# Designing a nanobody against a bacterial DinB family protein

Target, a bacterial DinB family protein: MNTDFLRNQLRMSGWFLDQALAGITHEASLHPTPTGQTINWLVGHLADARGGALALLSGERSWPDAELALYKRGADSLDPARALPLSELTRRFASVQEPLLQHLKSLTDERAAQKAPFSPSGNPEETVGSLMGVLAFHEVYHVGQVGLLRRWAGLARVV

Starting nanobody, numbered sequentially along its chain: QVQLQESGGGLVQAGGSLRLSCAASGRTFGLIIMGWFRQAPGKEREFVATISRKNGGTYYTDSVKGRFTISRDNAKNTVYLQMNSLKPDDTAVYYCAAAKSWGWSPDSPVEYDYWGQGTQVTVSS

Structure prediction before any mutation:
């Protein structure tokens, strides 16, 4: 499968997240927001999703699944006292990027066409390949939320 | 609100087979994933298998691959777990789980919104 566009999109969302977090402290990342989501939760949620996508492609997790349990869809509201440091969440998100891009670059047409083990959107035609497209959408969606919350907190916009 | 009801548990000799069923009722439209977890005495609840309701994609924990098969009947809002070549280590309470929203860890219990009461599976030596 040619994954050039997909890999470029994931690099861009990684770059944008890094810019969107510039000047945001751990404490600021936990401030209450109008949506109920915090920047801290969103970054952990992005890291958890990237980690899950890499695990699907590589067969190995980058960290024990339970370590980001507070950041999964369906978790209770994030208790600030239990939140991981923003720097740790950012480190995890970033650490997955190059291994993920390498697995996507070497993704065979056969593997990409296999049925996905789940379909977040309920797509009856979801494959391993199309699921990585869902990851790219997921990143743009949530990084956009981080950018918006950054501006709500009074910081300069990214672009 | 969704209710999940498991059935088909019981006592079986090692090497035997069982078929579990989980019927979903109530407001079941929008369920996107259903699956099975199990909990042995003194252990954490662990993932067994999951199936996507729309594309039929499946995922299994390593210890059951080749022995267990998850399947679905969407018209009946039911999933099945065919368990073959059962081992004493498969002894546990088996729980059905379902979710209406998506995540990236279908093997994580926190991503499931609805749970059944469980059905006991006992595999004797």
């Amino acid at each position: 499968m040619n994954t050039d566009f997909l890999r470029n999109q994931l690099r861009m969302s990684g770059w944008f997240l890094d810019q969107a977090l510039a000047g945001i402290t751990h404490e600021a990342s936990l401030h209450p927001t109008p949506t109920g989501q915090t920047i801290n939760w969103l970054v952990g949620h992005l890291a958890d999703a990237r980690g899950g996508a890499l695990a699907l492609l590589s067969g190995e997790r980058s960290w024990p699944d339970a370590e980001l349990a507070l950041y999964k869809r369906g978790a209770d509201s994030l208790d600030p006292a239990r939140a991981l440091p923003l720097s740790e969440l950012t480190r995890r998100f970033a650490s997955v990027q190059e291994p993920l891009l390498q697995h996507l670059k070497s993704l065979t047409d056969e593997r990409a066409a296999q049925k996905a083990p789940f379909s977040p959107s309920g797509n009856p035609e979801e494959t391993v390949g199309s699921l990585m497209g869902v990851l790219a959408f997921h990143e743009v969606y949530h990084v956009g939320q981080v950018g918006l919350l950054r501006r709500w907190a009074g910081l300069a916009r990214v672009v | 609100q969704v209710q999940l009801q498991e059935s088909g548990g019981g006592l079986v000799q090692a090497g035997g087979s069982l078929r579990l069923s989980c019927a979903a009722s109530g407001r079941t439209f929008g369920l996107i994933i259903m699956g099975w977890f199990r909990q042995a005495p003194g252990k954490e609840r662990e993932f067994v298998a999951t199936i996507s309701r729309k594309n039929g994609g499946t995922y299994y924990t390593d210890s059951v691959k080749g022995r267990f098969t998850i399947s679905r009947d969407n018209a009946k809002n039911t999933v099945y777990l065919q368990m073959n070549s059962l081992k004493p280590d498969d002894t546990a309470v088996y729980y059905c789980a379902a979710a209406k929203s998506w995540g990236w860890s279908p093997d994580s219990p926190v991503e499931y919104d609805y749970w059944g009461q469980g059905t006991q599976v006992t595999v004797s030596s």

Every structure and binding effect described here is a computational prediction, not a measurement.

## CDR3 and its neighbours in CDR2

What does S101D, an acid placed in the nanobody's CDR3, do to the starting design?

Result: Predicted binding is stronger, and the edit is kept. Ser101 has no consistent partner, whereas Asp101 grazes the target's Arg73. The contact is light, but attraction between opposite charges may explain the gain.

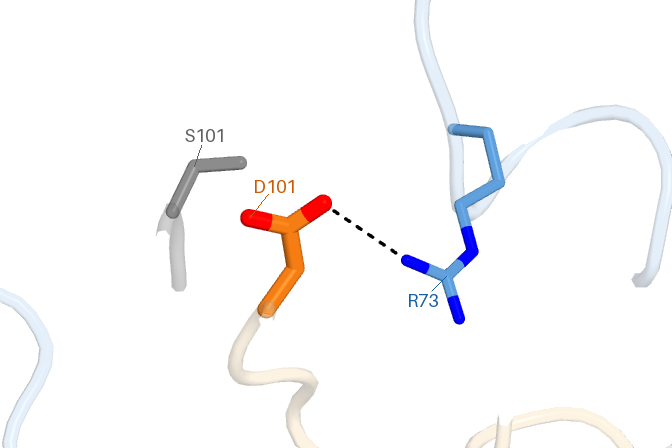
S101D beside target Arg73, with the old side chain in gray, the new one in orange and target residues in blue. Here and below, any dashes link polar atoms that lie close in one sampled model; the description keeps to bonds found in a majority of the models.

How does the design respond to S105R, further along CDR3?

Result: Predicted binding is about the same, so the edit is not kept. Ser105 hydrogen-bonds to the target's Arg61 and Asp65. Arg105 forms salt bridges with target Asp48 and Asp65, bonds to the Asp48 backbone and rests against Gly52. However, it also brings positive charge near target Arg61, and some contacts elsewhere disappear, which may cancel the benefit.

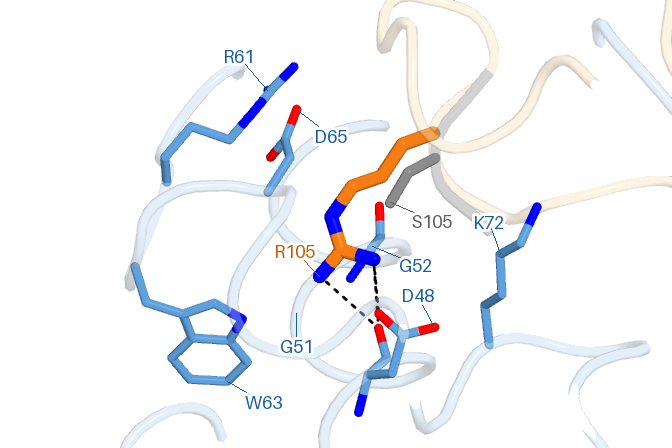
S105R among target Asp48, Gly52, Arg61 and Asp65.

What happens when G56F in CDR2 joins W102F and G103T in CDR3?

Result: The variant is a far poorer predicted binder and is dropped. It cannot be placed reliably on the target. In the best design so far, Trp102 lies against target Phe118 and Pro120 and bonds to the Pro120 backbone, while Gly56 and Gly103 skim target Lys115 and Phe118, respectively. Replacing glycines could crowd or stiffen the loops, but no single edit can be blamed.

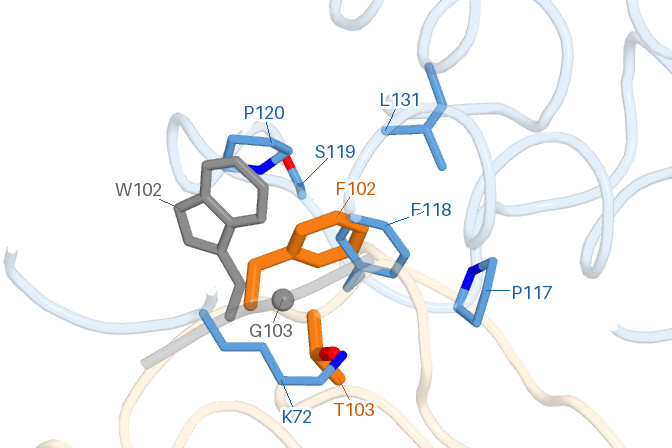
W102F and G103T laid onto the earlier design's pose, near target Phe118, Ser119 and Pro120.

What if W102F comes with G57N and D101S instead?

Result: Predicted binding is much weaker, and the edits are discarded. Again the model finds no convincing arrangement. The nanobody gives up its acid near target Arg73, its tryptophan NH beside Pro120, and a glycine that brushes target Lys115, Ala116 and Pro117. Any of these could matter.

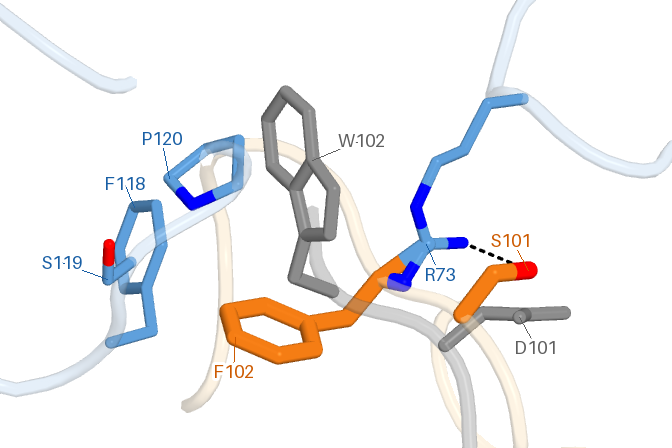
W102F and D101S near target Arg73, Phe118 and Pro120.

## CDR2 and the target loop around Pro117

How does Y59I, exchanging an aromatic ring for a branched side chain, fare?

Result: It underperforms badly in silico, so Tyr59 stays. Both residues touch target Pro117, but CDR3 contacts shift: Trp102 leaves target Phe118, Trp104 leaves Gly52, and Ser105 loses Arg61 while gaining Lys72. The flat ring may help seat the nanobody in a way isoleucine cannot.

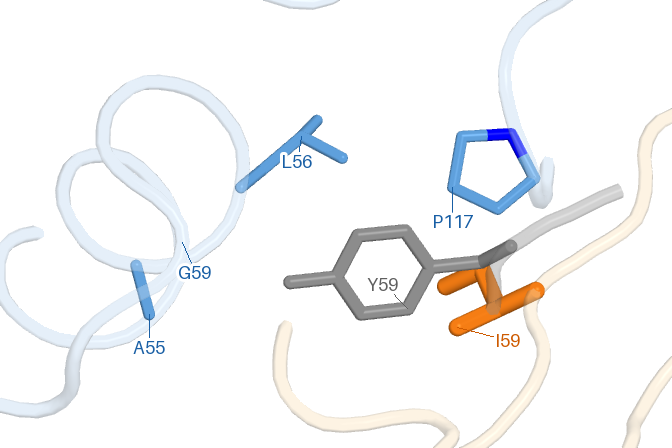
Y59I near target Leu56 and Pro117.

What comes of the adjacent edits N55T and G56R?

Result: This is a better predicted binder, and both edits carry forward. Like Asn55, Thr55 touches target Pro124 and bonds to the Ala116 backbone, but it lacks the bonds to Lys115 and Glu126. Arg56 finds no lasting partner. Elsewhere, Trp102 gains contact with target Arg73 while other contacts are lost. These changes do not readily explain the improvement.

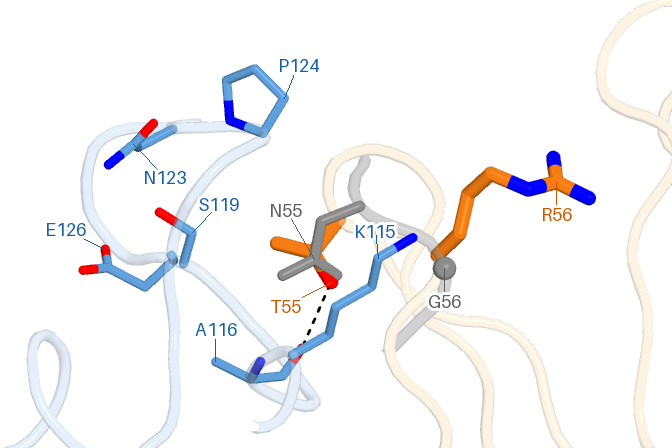
N55T and G56R beside target Lys115, Ala116, Pro124 and Glu126.

## Both loops along the target's loop and helices

What is the effect of W102Y with D107W?

Result: Predicted binding is far weaker, and neither edit is kept. Tyr102 stays against target Phe118 and Pro120 but loses the Arg73 contact and the backbone bond. Trp107 trades a salt bridge with target Arg61 for contact with Gly52, Ala55 and Arg61 and a hydrogen bond to Asp65. Meanwhile, the nanobody's Ser105 loses its bonds to Arg61 and Asp65, so the bulky ring may be disturbing its neighbour.

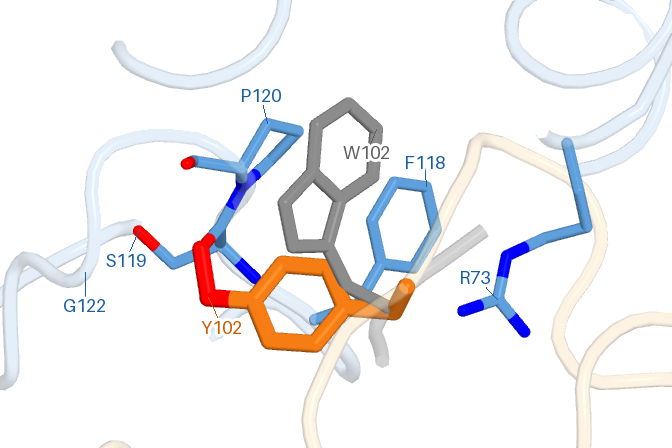
W102Y near target Arg73, Phe118 and Pro120.

What do S52T, Y59P and W102N do together?

Result: They make a much poorer predicted binder and are set aside. No dependable pose emerges. In the best design so far, Ser52 meets target Pro117, Tyr59 meets Leu56, and Trp102 covers Arg73, Phe118 and Pro120. Removing aromatic surface could be costly, and proline may distort the strand that carries it.

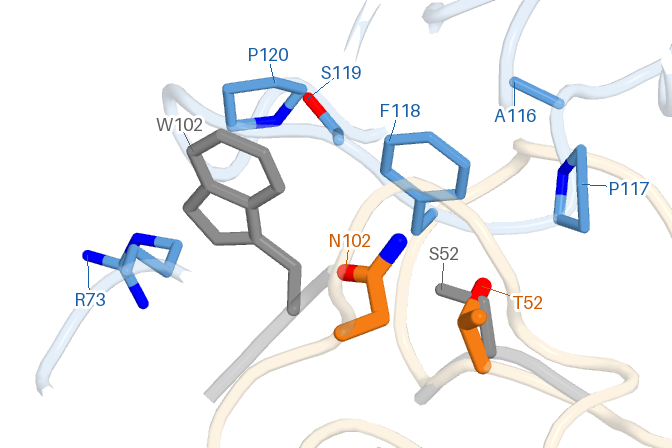
W102N and S52T laid onto the earlier design's pose, near target Pro117, Phe118 and Pro120.

How about K54I in CDR2 with P106A in CDR3?

Result: The pair underperforms by a wide margin in silico and is dropped. The complex is too uncertain to read. Before the edits, Lys54 rests on target Gly122, and Pro106 on Pro117 and Phe118. Alanine offers less nonpolar surface and rigidity than proline, though this step cannot separate that from the lysine's loss.

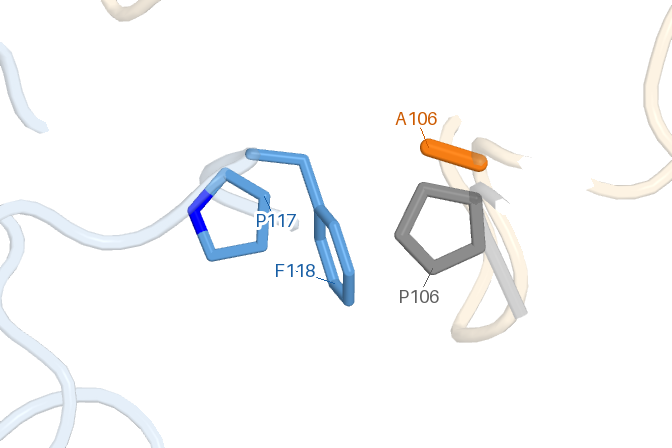
P106A beside target Pro117 and Phe118.

What follows from Y59V and S105D?

Result: Predicted binding is much weaker, so the best design so far stands. The variant has no trustworthy placement. Valine removes the ring that touches target Leu56, and aspartate replaces a serine bonded to target Arg61 and Asp65. Repulsion from the target's Asp48 and Asp65 is plausible, but the earlier Y59I step suggests losing Tyr59 could be enough.

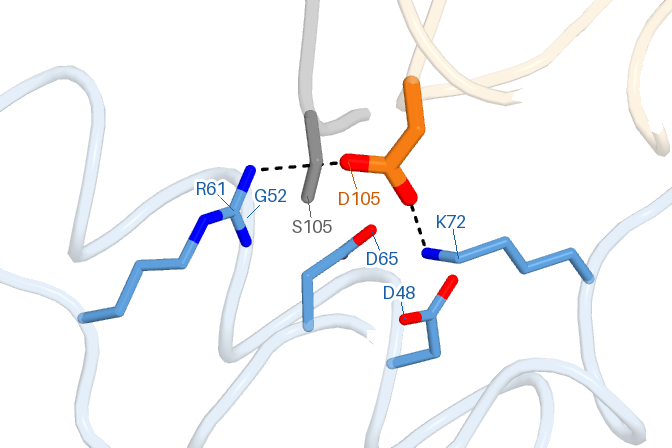
S105D near target Asp48, Arg61 and Asp65.

What does the small edit G57S do alone?

Result: It gives a far poorer predicted binder, and Gly57 stays. Where glycine skims target Lys115, Ala116 and Pro117, serine bonds to the Ala116 backbone. The nanobody's Thr55 loses its own bond to that backbone, and Trp102 loses target Arg73. The new bond seems only to displace an old one, and this turn may need glycine's flexibility.

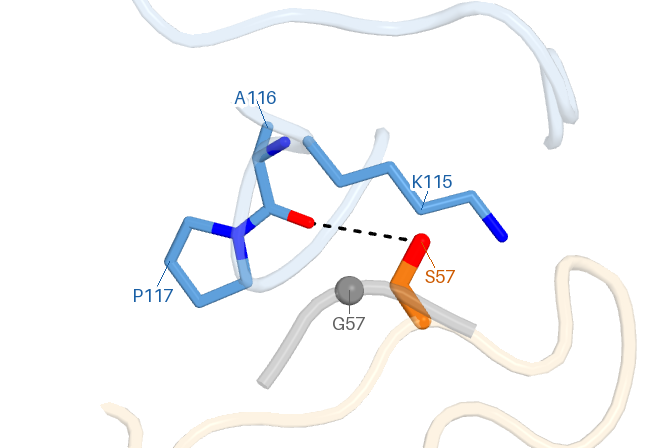
G57S beside target Lys115, Ala116 and Pro117.

What happens when S52D, W102Y and S105R are combined?

Result: The variant outperforms the best design so far in silico, and all three edits are kept. Ser52 touches target Pro117, whereas Asp52 meets Phe118 and bonds to the Ser119 backbone. Tyr102 retains target Phe118 and Pro120. Arg105 exchanges serine's hydrogen bonds for salt bridges with target Asp48 and Asp65, now without the close approach to Arg61. Thr55 also shifts its bond from target Ala116 to Lys115. Since S105R alone was neutral earlier, the gain may depend on the combination.

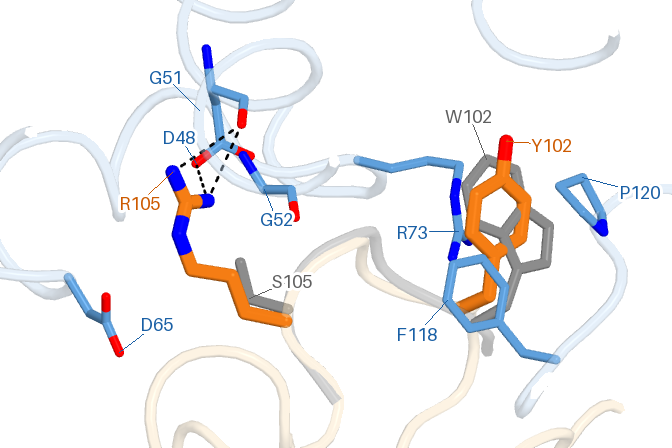
S105R and W102Y with target Asp48, Asp65, Phe118 and Pro120.

## CDR3 from base to tip

How does D113Y, at the base of CDR3, affect the design?

Result: Predicted binding is weaker, so Asp113 stays. The aspartate forms a salt bridge with target Lys72, while tyrosine only grazes Lys72 and Arg73. This basic patch seems better served by a negative charge than by a ring.

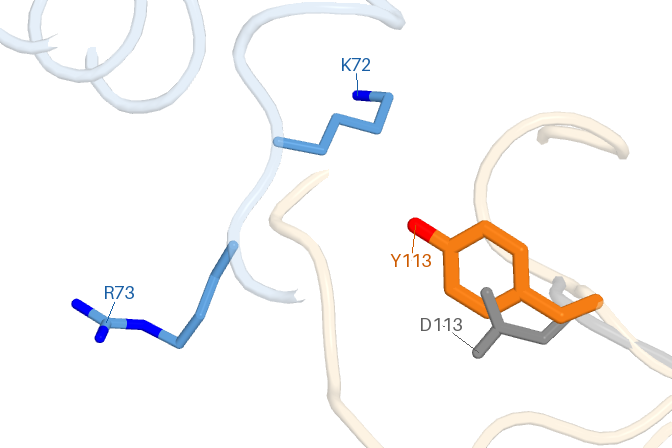
D113Y beside target Lys72 and Arg73.

What about S108T together with V110P?

Result: The variant underperforms heavily in silico and is discarded. Thr108 still touches target Asp65 but lacks serine's hydrogen bond. Pro110 keeps valine's contact with target Ala69 and gains a backbone bond to Lys72, yet leaves Asp65 and Ala66. The nanobody's Arg105 also loses its bond to the Asp48 backbone. Together, the edits appear to loosen the hold around target Asp65.

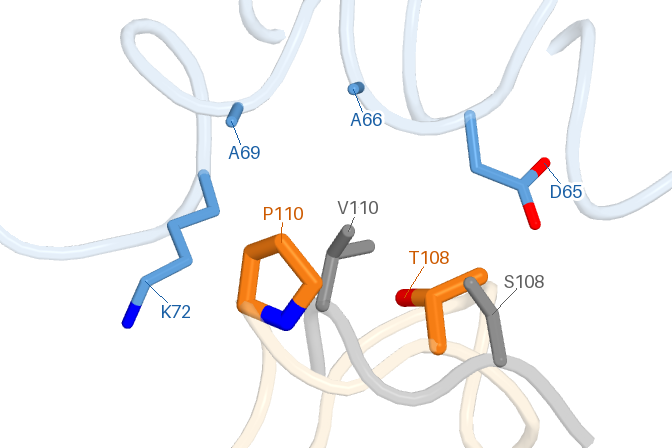
V110P and S108T near target Asp65, Ala66, Ala69 and Lys72.

What do G57N, G103F and R105Q bring?

Result: Predicted binding is far weaker, and none is kept. Neutral Gln105 bonds to target Arg61 but cannot make the salt bridges with Asp48 and Asp65. Phe103 adds bulk with only glancing contact at target Arg73 and Phe118. Asn57 leans on target Lys115, while the nanobody's Asp52 and Thr55 lose their bonds to that loop. The damage may be spread across CDR2 and CDR3.

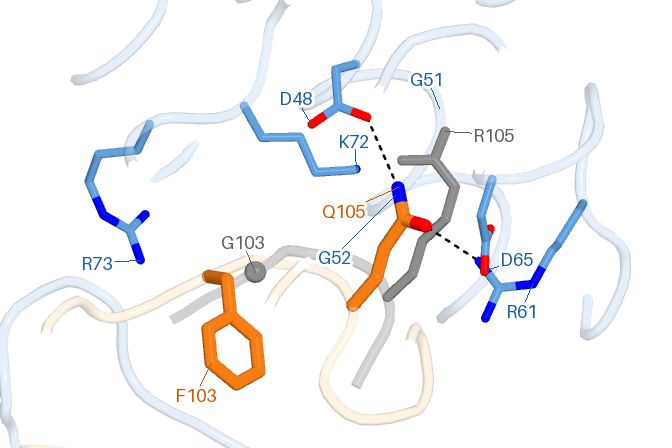
R105Q and G103F near target Asp48, Arg61, Asp65 and Arg73.

What if D101S, Y102W and R105S restore the starting residues?

Result: This is a much poorer predicted binder, so the reversions are dropped. Trp102 regains target Arg73, and Ser105 bonds to Arg61 and Asp65 again. But position 101 loses the salt bridge it has by now formed with Arg73, and position 105 loses those with Asp48 and Asp65. Charge pairing probably matters, although the edits cannot be weighed separately.

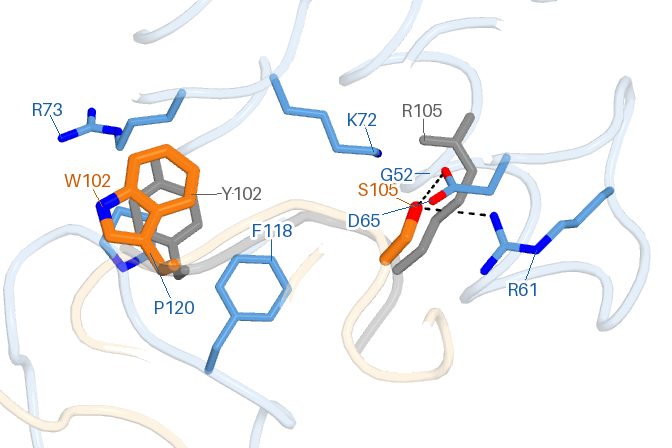
R105S and Y102W near target Arg61, Asp65, Arg73 and Phe118.

How do A99Q, Y102F and D107W fare together?

Result: Predicted binding is stronger, and all three carry forward. Position 99 has no regular target partner before or after. Phe102 keeps target Phe118 and Pro120, suggesting that the hydroxyl is dispensable. Trp107 gives up the salt bridge with target Arg61 to lie across Ala55, Leu56 and Arg61. Phe102 and Trp107 each appeared in poorer variants earlier, so their surroundings seem to matter. Here, for example, position 105 holds arginine rather than serine.

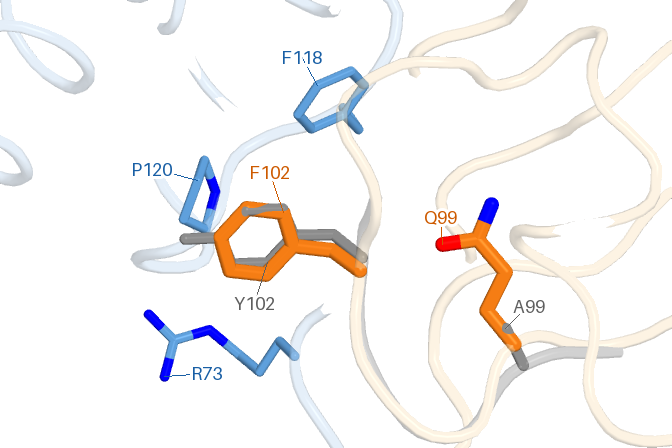
Y102F and A99Q near target Arg73, Phe118 and Pro120.

What is the effect of the smaller rings in W104F and W107Y?

Result: The variant underperforms sharply in silico, and both tryptophans stay. Phe104 touches the same target residues as Trp104 (Ala49, Gly52, Ala53, Phe118, Leu131 and Leu135), though it may fill that pocket less completely. Tyr107 keeps target Ala55 but loses Leu56 and Arg61. Either edit could contribute.

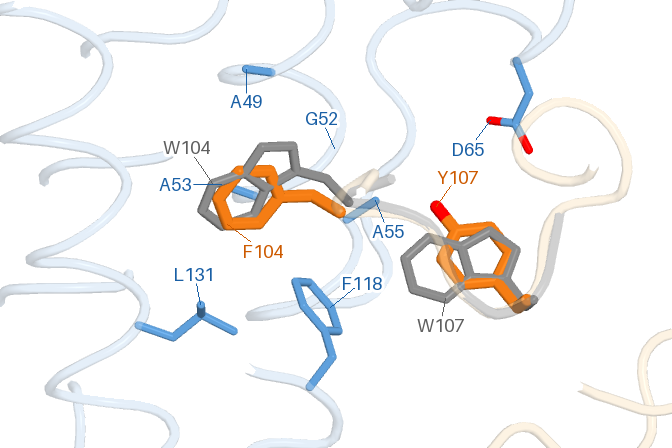
W104F and W107Y among target Ala49, Ala55, Phe118 and Leu131.

## What this target wants from a binder

The best design overall carries S52D, N55T, G56R, A99Q, S101D, W102F, S105R and D107W. It is a far better predicted binder than the start, with a confidently modelled interface.

Final nanobody: QVQLQESGGGLVQAGGSLRLSCAASGRTFGLIIMGWFRQAPGKEREFVATIDRKTRGTYYTDSVKGRFTISRDNAKNTVYLQMNSLKPDDTAVYYCAAQKDFGWRPWSPVEYDYWGQGTQVTVSS

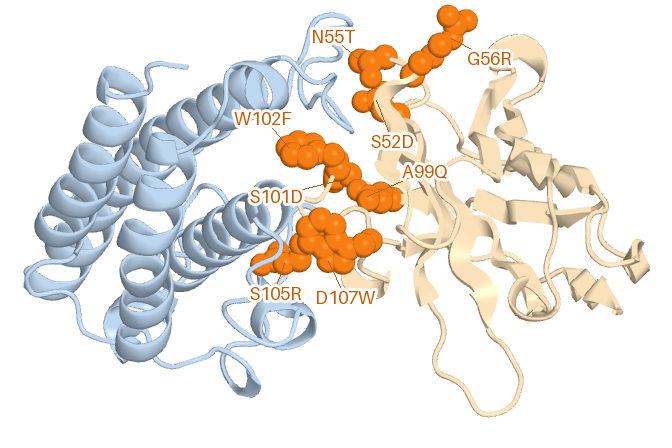
The whole final complex, with the target in pale blue, the nanobody in pale orange and side chains that differ from the start as orange spheres.

The predictions favor a nonpolar CDR3 core. Trp104 occupies the pocket between the target's helices and Phe118, Pro106 lies against Leu56 and Phe118, and Trp107 spans Ala55, Leu56 and Arg61. An aromatic ring at 102 covers target Phe118 and Pro120, with the preferred ring depending on context.

Around that core, they favor complementary charges: Arg105 for target Asp48 and Asp65, Asp101 near Arg73, and Asp113 for Lys72. The nanobody's Ser108 and Val110 complete the hold around target Asp65. In CDR2, Asp52 and Thr55 bond to the target loop running from Lys115 to Pro124, and Tyr59 rests on Pro117.

The clearest things to avoid, each tested alone, are isoleucine at 59, serine at 57 and tyrosine at 113. Combined edits also argue, less firmly, against enlarging Gly103, replacing Pro106, shrinking the tryptophans at 104 and 107, or putting an acid at 105.